Q: The target is a STAS domain-containing protein from unclassified Bacteroidota, possibly just one domain of it: MSRTKTITYKGEDIFYMDFSNAKDRQEVSDVMKDSIAYIRNQPLGSVMALTNMENIFFNMDIKDDFQHFIKDNKPYIKTSSLFGLSGLARILFNGLMKITGRDIRSYETMIDAQEFLLKRN

The starting design is an 89-residue minibinder: DFEEFEFYDADDLEFLIEDAERDIRELRIIMAQLRVKIAQLEEAISRDPGDEEARRYLEIFQQDLVELKEELREQQERLRALKEALAAQ

In silico complex, binder last:
């Protein structure tokens, strides 16, 4: 099953990135590579991004990879949210948000994260 | 808390114990990595006291370490509670 795809939710196209259960840096990197290929071909400020972080393996190398990923994608993103972040990954990702100055909203469930994206248009 | 485990069977408890033990191992590894990065930042600041970016990163990483230490304590407490529940089976 593809880890990246466009989904339609209440009439809006959302770009979905599924990092769930990624067990090492290579799996995380593969999802990032596919995501970059889509995002960088979109108009600036156009992408509504939804990220699944459930049970993701996380460490300092992956945190650094996300830092570059988030920074480089920023010009293309209209709005972004994620769900399923917990434990160690939540702590490190929250620290990453402080570093980058980004406020990517985090929710427990996919539905809540999707609703945030619609509220933001 | 401890009361939320009283309805789990031994197989459930052993699975949760394994999860907690894995989480503790991962936390200890990440904390060790973070301490190395903190030491590197402290050294960089010693060489260039005006490096504001290094000071900002240091503050963030130190706070991360505080939060990871608290998460470690919570997981260790959870592990003890799970082992006590299993022993009561």
């Amino acid at each position: 099953m593809s880890r990246t795809k466009t989904i339609t939710y209440k009439g809006e196209d959302i770009f979905y990135m599924d990092f769930s259960n990624a067990k090492d840096r290579q799996e995380v990197s593969d999802v990032m590579k596919d995501s970059i290929a889509y995002i960088r071909n979109q108009p600036l400020g156009s992408v509504m991004a939804l990220t699944n972080m459930e049970n993701i393996f996380f460490n300092m190398d992956i945190k650094d990879d996300f830092q570059h990923f988030i920074k480089d994608n920023k010009p293309y993103i209209k709005t972004s949210s994620l769900f399923g972040l917990s434990g160690l990954a939540r702590i490190l990702f929250n620290g990453l948000m402080k570093i980058t100055g980004r406020d990517i909203r985090s929710y427990e469930t996919m539905i809540d994260a999707q609703e945030f994206l619609l509220k933001r248009n | 808390d401890f009361e939320e485990f009283e309805f789990y069977d031994a197989d459930d408890l052993e699975f949760l114990i394994e999860d907690a033990e894995r989480d503790i191992r991962e936390l200890r590894i990440i904390m060790a990595q973070l301490r190395v990065k903190i030491a590197q930042l402290e050294e960089a600041i010693s060489r260039d006291p005006g490096d504001e970016e290094a000071r900002r990163y240091l503050e963030i990483f130190q706070q991360d370490l505080v939060e990871l230490k608290e998460e470690l304590r919570e997981q260790q407490e959870r592990l003890r509670a799970l082992k006590e529940a299993l022993a009561a089976q």

Where do they meet?

A: The site spans the target's Phe57 to Gln67 and Gly87 to Ile99, mostly in helices. The binder's first helix lies against Asn59, Met60, Leu88 and Leu92, and its second against Ile91, Lys98 and Ile99. Every structure and binding effect described here is computed, not measured.

Q: What does E26Q do in the binder's first helix?

A: Predicted binding is stronger. Glu26 only grazes the target's Phe57, whereas Gln26 rests against its Leu88. A neutral amide probably sits more easily than a charge beside these nonpolar residues. This mutant becomes the best design so far.

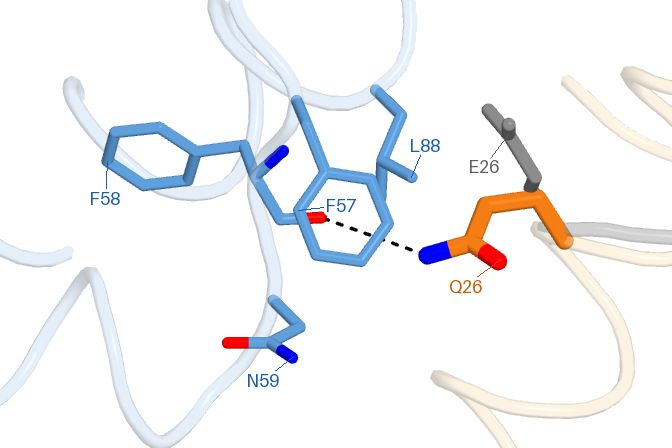
E26Q near the target's Phe57, Phe58, Asn59 and Leu88, with the old side chain gray, the new one orange and target residues blue. Here and below, any dashes link polar atoms that lie close in one sampled model; the text follows the consensus of the predictions, so the two can differ.

Q: And R56L, in the second helix?

A: The predicted effect is positive, and the mutation is kept. Arg56 hydrogen-bonds to the backbone of the target's Ile99, while Leu56 finds no lasting partner. The binder's Glu71 gains contact with Gly87, but its Asp64 loses a salt bridge to Lys63. These contacts don't explain the improvement.

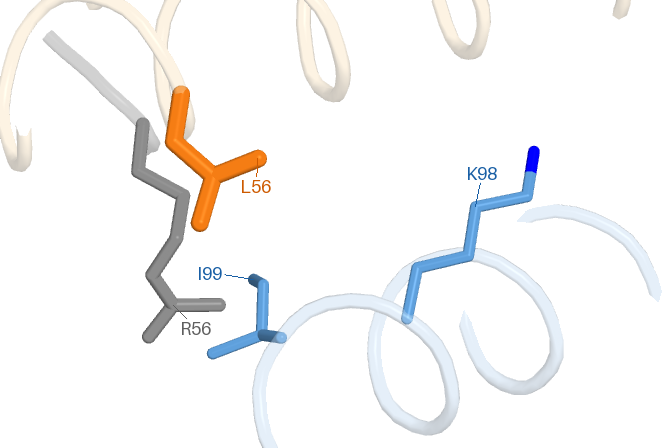
R56L beside the target's Lys98 and Ile99.

Q: How does K37R/I60T/D64M fare, spanning both helices?

A: It is a better predicted binder, and all three mutations carry forward. Arg37 retains lysine's contact with the target's Met60 and adds salt bridges to its Asp61 and Asp64, despite the like charge of Lys63 nearby. Thr60 touches Gly95, Lys98 and Ile99, as isoleucine does. The binder's Asp64 only skims the surface, but Met64 nestles among the target's Met60, Ile91, Leu92 and Gly95. Charge pairing and nonpolar burial may both help, though their shares can't be separated.

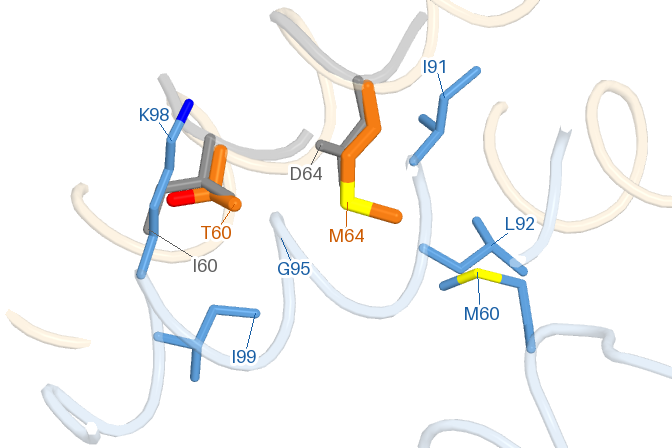
I60T and D64M with the target's Met60, Ile91, Leu92, Gly95, Lys98 and Ile99.

Q: What about R37F/M64D, at two of those positions?

A: Predicted binding is far weaker, so the mutant is dropped. The complex cannot be modelled reliably, leaving the new contacts unknown. Phenylalanine cannot form Arg37's salt bridges, and aspartate returns a charge to a position facing nonpolar residues. Earlier designs dock with that aspartate, however, so it may not be the whole cause.

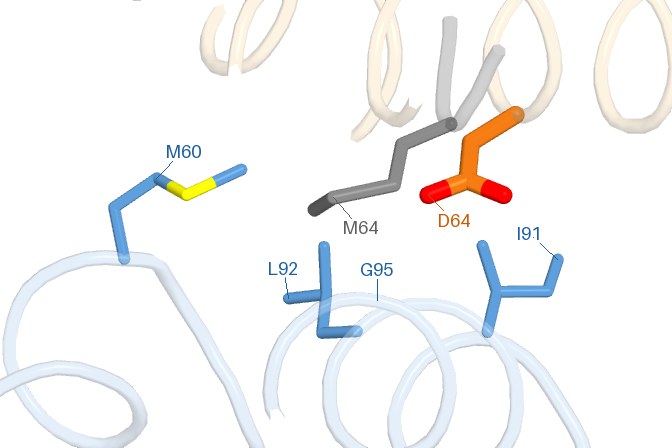
M64D with the target's Met60, Ile91, Leu92 and Gly95.

Q: And R37K/E71S, one in each helix?

A: This pair is predicted to be damaging and is discarded. Lys37 still reaches the target's Met60 but forms neither salt bridge, suggesting that positive charge alone doesn't replace arginine's broad, forked tip. Ser71 gives up glutamate's contact with Gly87 and only brushes Ile91. The binder's Leu27 and Leu68 also lose Leu88, and its Met64 loses Met60. Either mutation could be responsible.

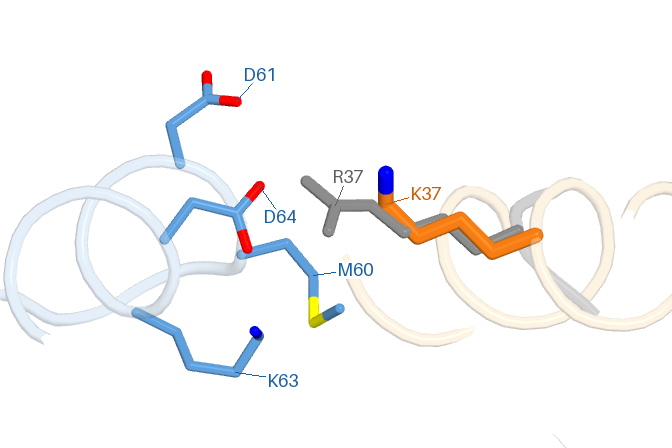
R37K with the target's Met60, Asp61, Lys63 and Asp64.

Q: Does S46A, in the first helix, change anything?

A: Predicted binding is essentially unchanged. Neither serine nor alanine engages the target here, and Ser46 stays.

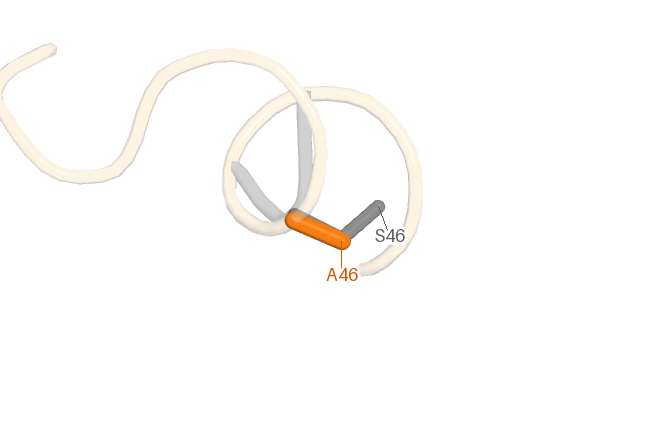
S46A, with no target residue close enough to draw.

Q: What comes of L27T/F61Y, one on each helix?

A: The pair is predicted to be advantageous, giving a new best design so far. Thr27 touches the target's Leu88 as leucine does, although the binder's Leu68 loses that contact. Tyr61 preserves phenylalanine's contacts with Met60 and Ile99 and adds a hydrogen bond to Lys63. A ring with a polar tip plausibly suits this border between nonpolar and charged residues, but neither mutation is tested alone.

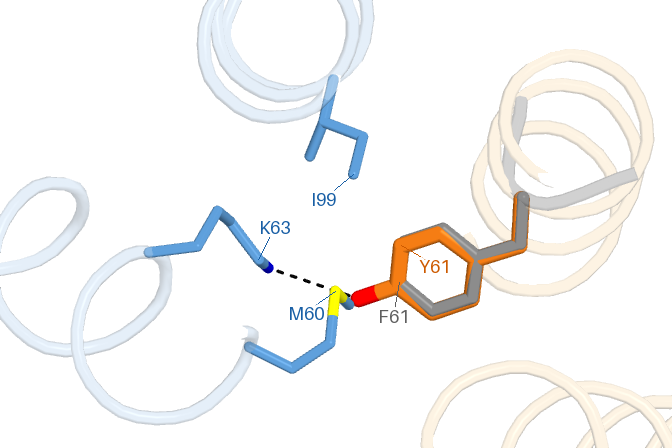
F61Y with the target's Met60, Lys63 and Ile99.

Q: What about F15K, early in the first helix?

A: It is predicted to be tolerated, without a gain. Both side chains stay clear of the target, and Phe15 is retained.

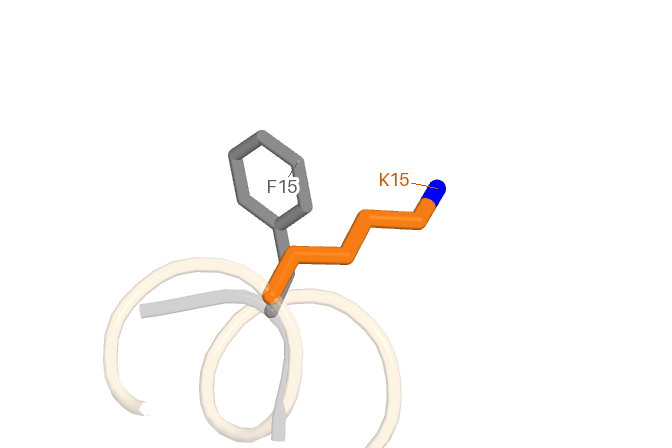
F15K, with no target residue within drawing range.

Q: How about I30Y, further along that helix?

A: This is a much poorer predicted binder, and it is set aside. Like isoleucine, Tyr30 meets the target's Asn59, Leu88 and Leu92, and it also touches Phe58 and hydrogen-bonds to its backbone. But the binder's Gln26 loses its own bond to that backbone, Met64 loses Met60, and Leu68 loses Leu92. The bulky ring seems to disturb its neighbors.

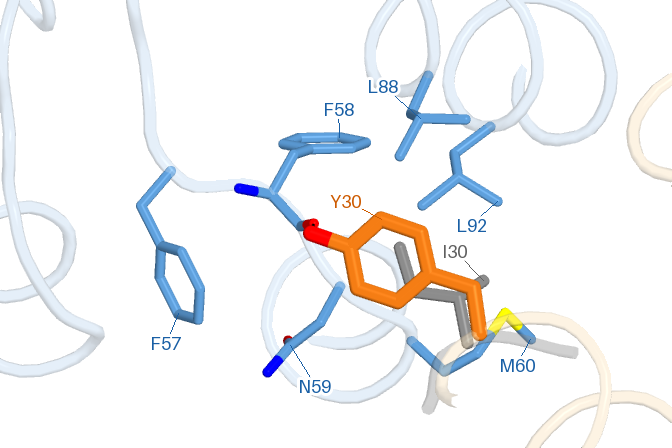
I30Y with the target's Phe57, Phe58, Asn59, Met60, Leu88 and Leu92.

Q: And I30V/L82V, pairing that position with one late in the second helix?

A: Predicted binding is stronger, and both are adopted. Val30 keeps the contacts with the target's Asn59, Leu88 and Leu92, while position 82 is off the interface before and after. The binder's Glu71 gains Gly87 and Ile91, as its Thr27 loses Leu88. A smaller residue at 30 may let the helices settle better, consistent with the tyrosine result, though L82V could contribute indirectly.

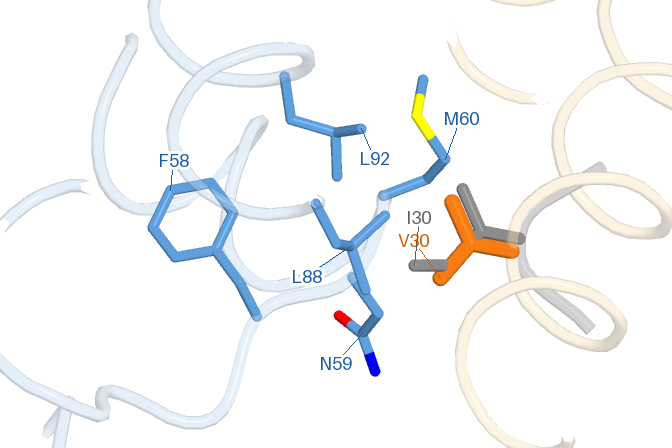
I30V with the target's Phe58, Asn59, Met60, Leu88 and Leu92.

Q: What does F2W/D19Q do, in the opening loop and first helix?

A: The predicted effect is neutral, so neither is kept. These positions have no persistent contact with the target in either form, though the binder's Gln26 slips off Leu88.

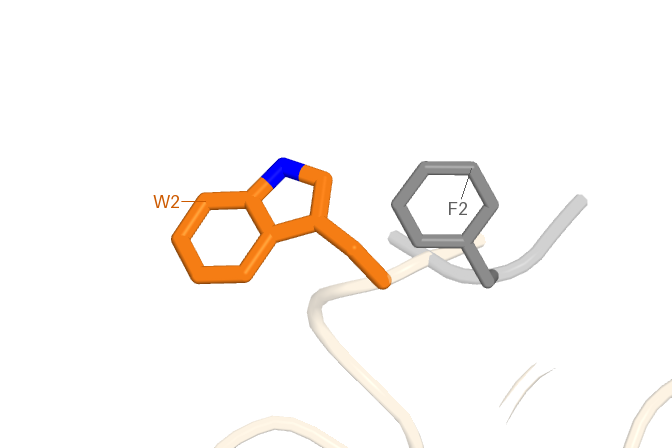
F2W, with no target residue near enough to show.

Q: And L16M/E77V, one per helix?

A: Predicted binding stays about level, and the pair is not adopted. Old and new side chains lie outside the interface. The binder's Gln26 again loses the target's Leu88, at no evident cost.

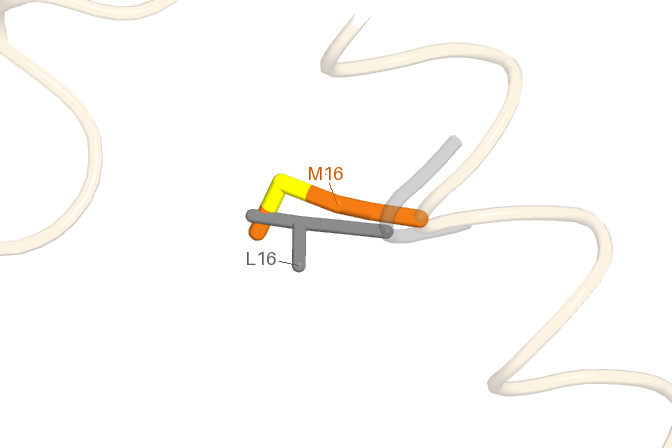
L16M, with no target residue close enough to draw.

Q: What happens with A10P/D19Q in the first helix?

A: The pair is predicted to be tolerated but is not carried forward. Neither position engages the target before or after. Proline often disrupts helices, but may be accommodated this close to the helix's start.

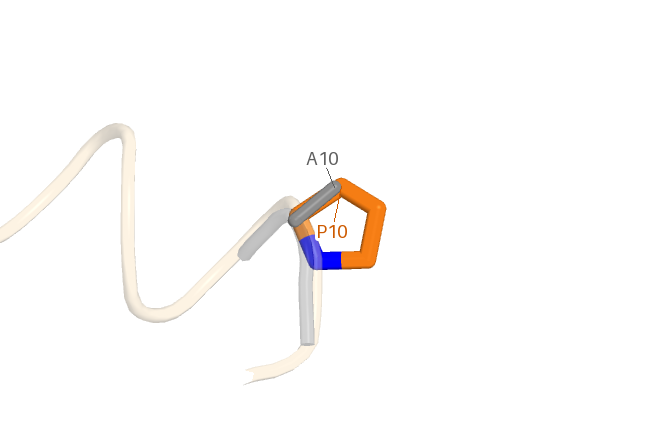
A10P, with no target residue within drawing range.

Q: How does L34I/Y61Q/E67R fare, across both helices?

A: The predicted effect is strongly negative, and the best design so far stands. Ile34 still meets the target's Met60, and Arg67 still meets Ile91. Gln61, however, hardly reaches Met60 and lacks tyrosine's Ile99 contact and Lys63 hydrogen bond. The binder's Met64 loses Ile91 and its Leu68 loses Leu92, while its Val30 gains Met60 and its Gln63 bonds to Lys98. Removing the ring is a likely cause, but it isn't isolated.

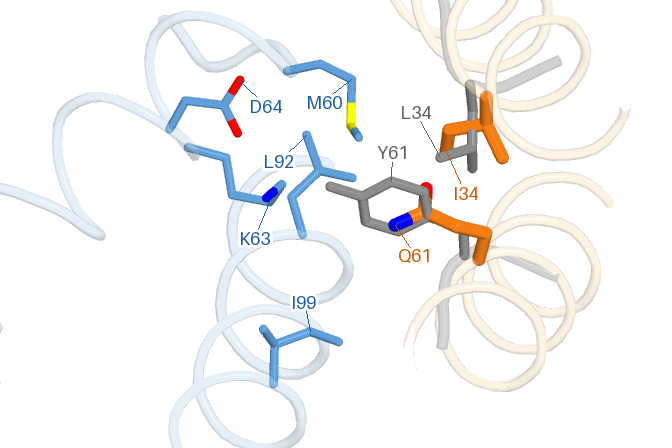
Y61Q and L34I with the target's Met60, Lys63, Asp64, Leu92 and Ile99.

Q: What about D12G/Q40K, both in the first helix?

A: There is no real change in predicted binding. Neither position holds a contact with the target in either version, and the original residues stay.

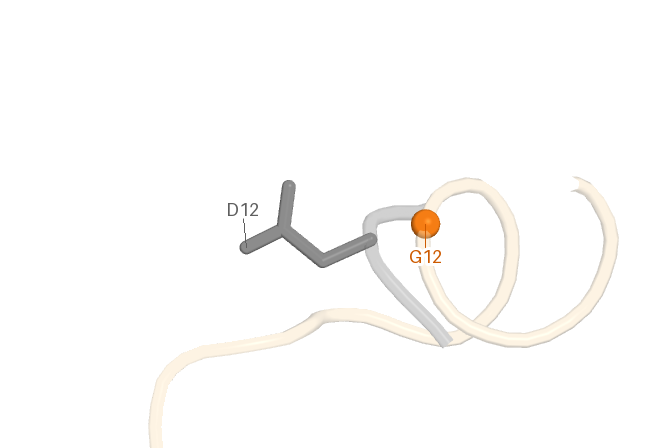
D12G, with no target residue near enough to show.

Q: And F15K again, on the current background?

A: The predicted effect is again neutral. Lysine, like phenylalanine, stays away from the target, and it is not adopted.

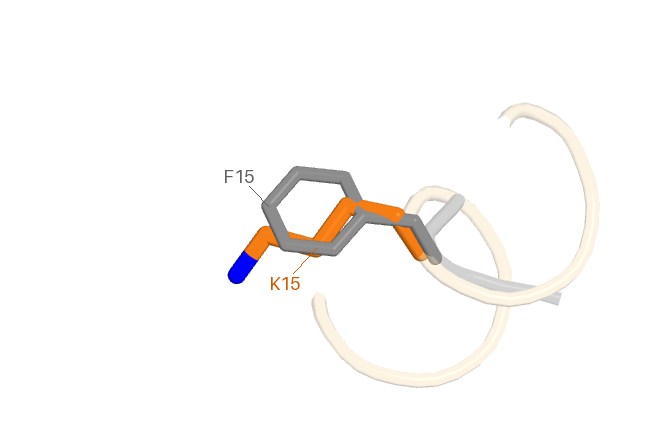
F15K, with no target residue close enough to draw.

Q: Which design is best overall?

A: The one carrying E26Q/L27T/I30V/K37R/R56L/I60T/F61Y/D64M/L82V is a far better predicted binder than the start, with a confidently modelled interface. Its sequence is: DFEEFEFYDADDLEFLIEDAERDIRQTRIVMAQLRVRIAQLEEAISRDPGDEEARLYLETYQQMLVELKEELREQQERLRAVKEALAAQ

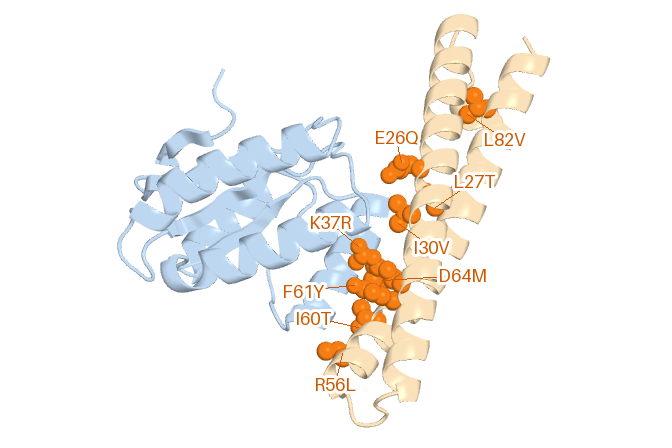
The whole final complex, with the target pale blue, the binder pale orange and side chains that differ from the start as orange spheres.

Q: What does this target want from a binder?

A: The predictions favor nonpolar side chains over the target's Met60, Leu88, Ile91, Leu92 and Ile99. In the binder, that means a compact valine at 30 and a flexible methionine at 64, supported by Leu34 and Leu68, with Leu56 and Thr60 reaching Ile99 and the stems of Glu67 and Glu71 lying against Ile91.

Around that core, they favor a neutral Gln26 bonding to the target's Phe58 backbone, Arg37 pairing with its Asp61 and Asp64, and an aromatic Tyr61 covering Met60 and Ile99 while bonding to Lys63. The binder's Gln33 and Tyr57, never varied, add hydrogen bonds to the Met60 backbone and Gln67.

The clearest thing to avoid is a bulky ring at 30. Replacing Arg37, putting a charge at 64 or removing the ring at 61 also looks unfavorable, though that evidence comes from combined mutations. Mutants that change only positions away from the interface leave predicted binding about the same.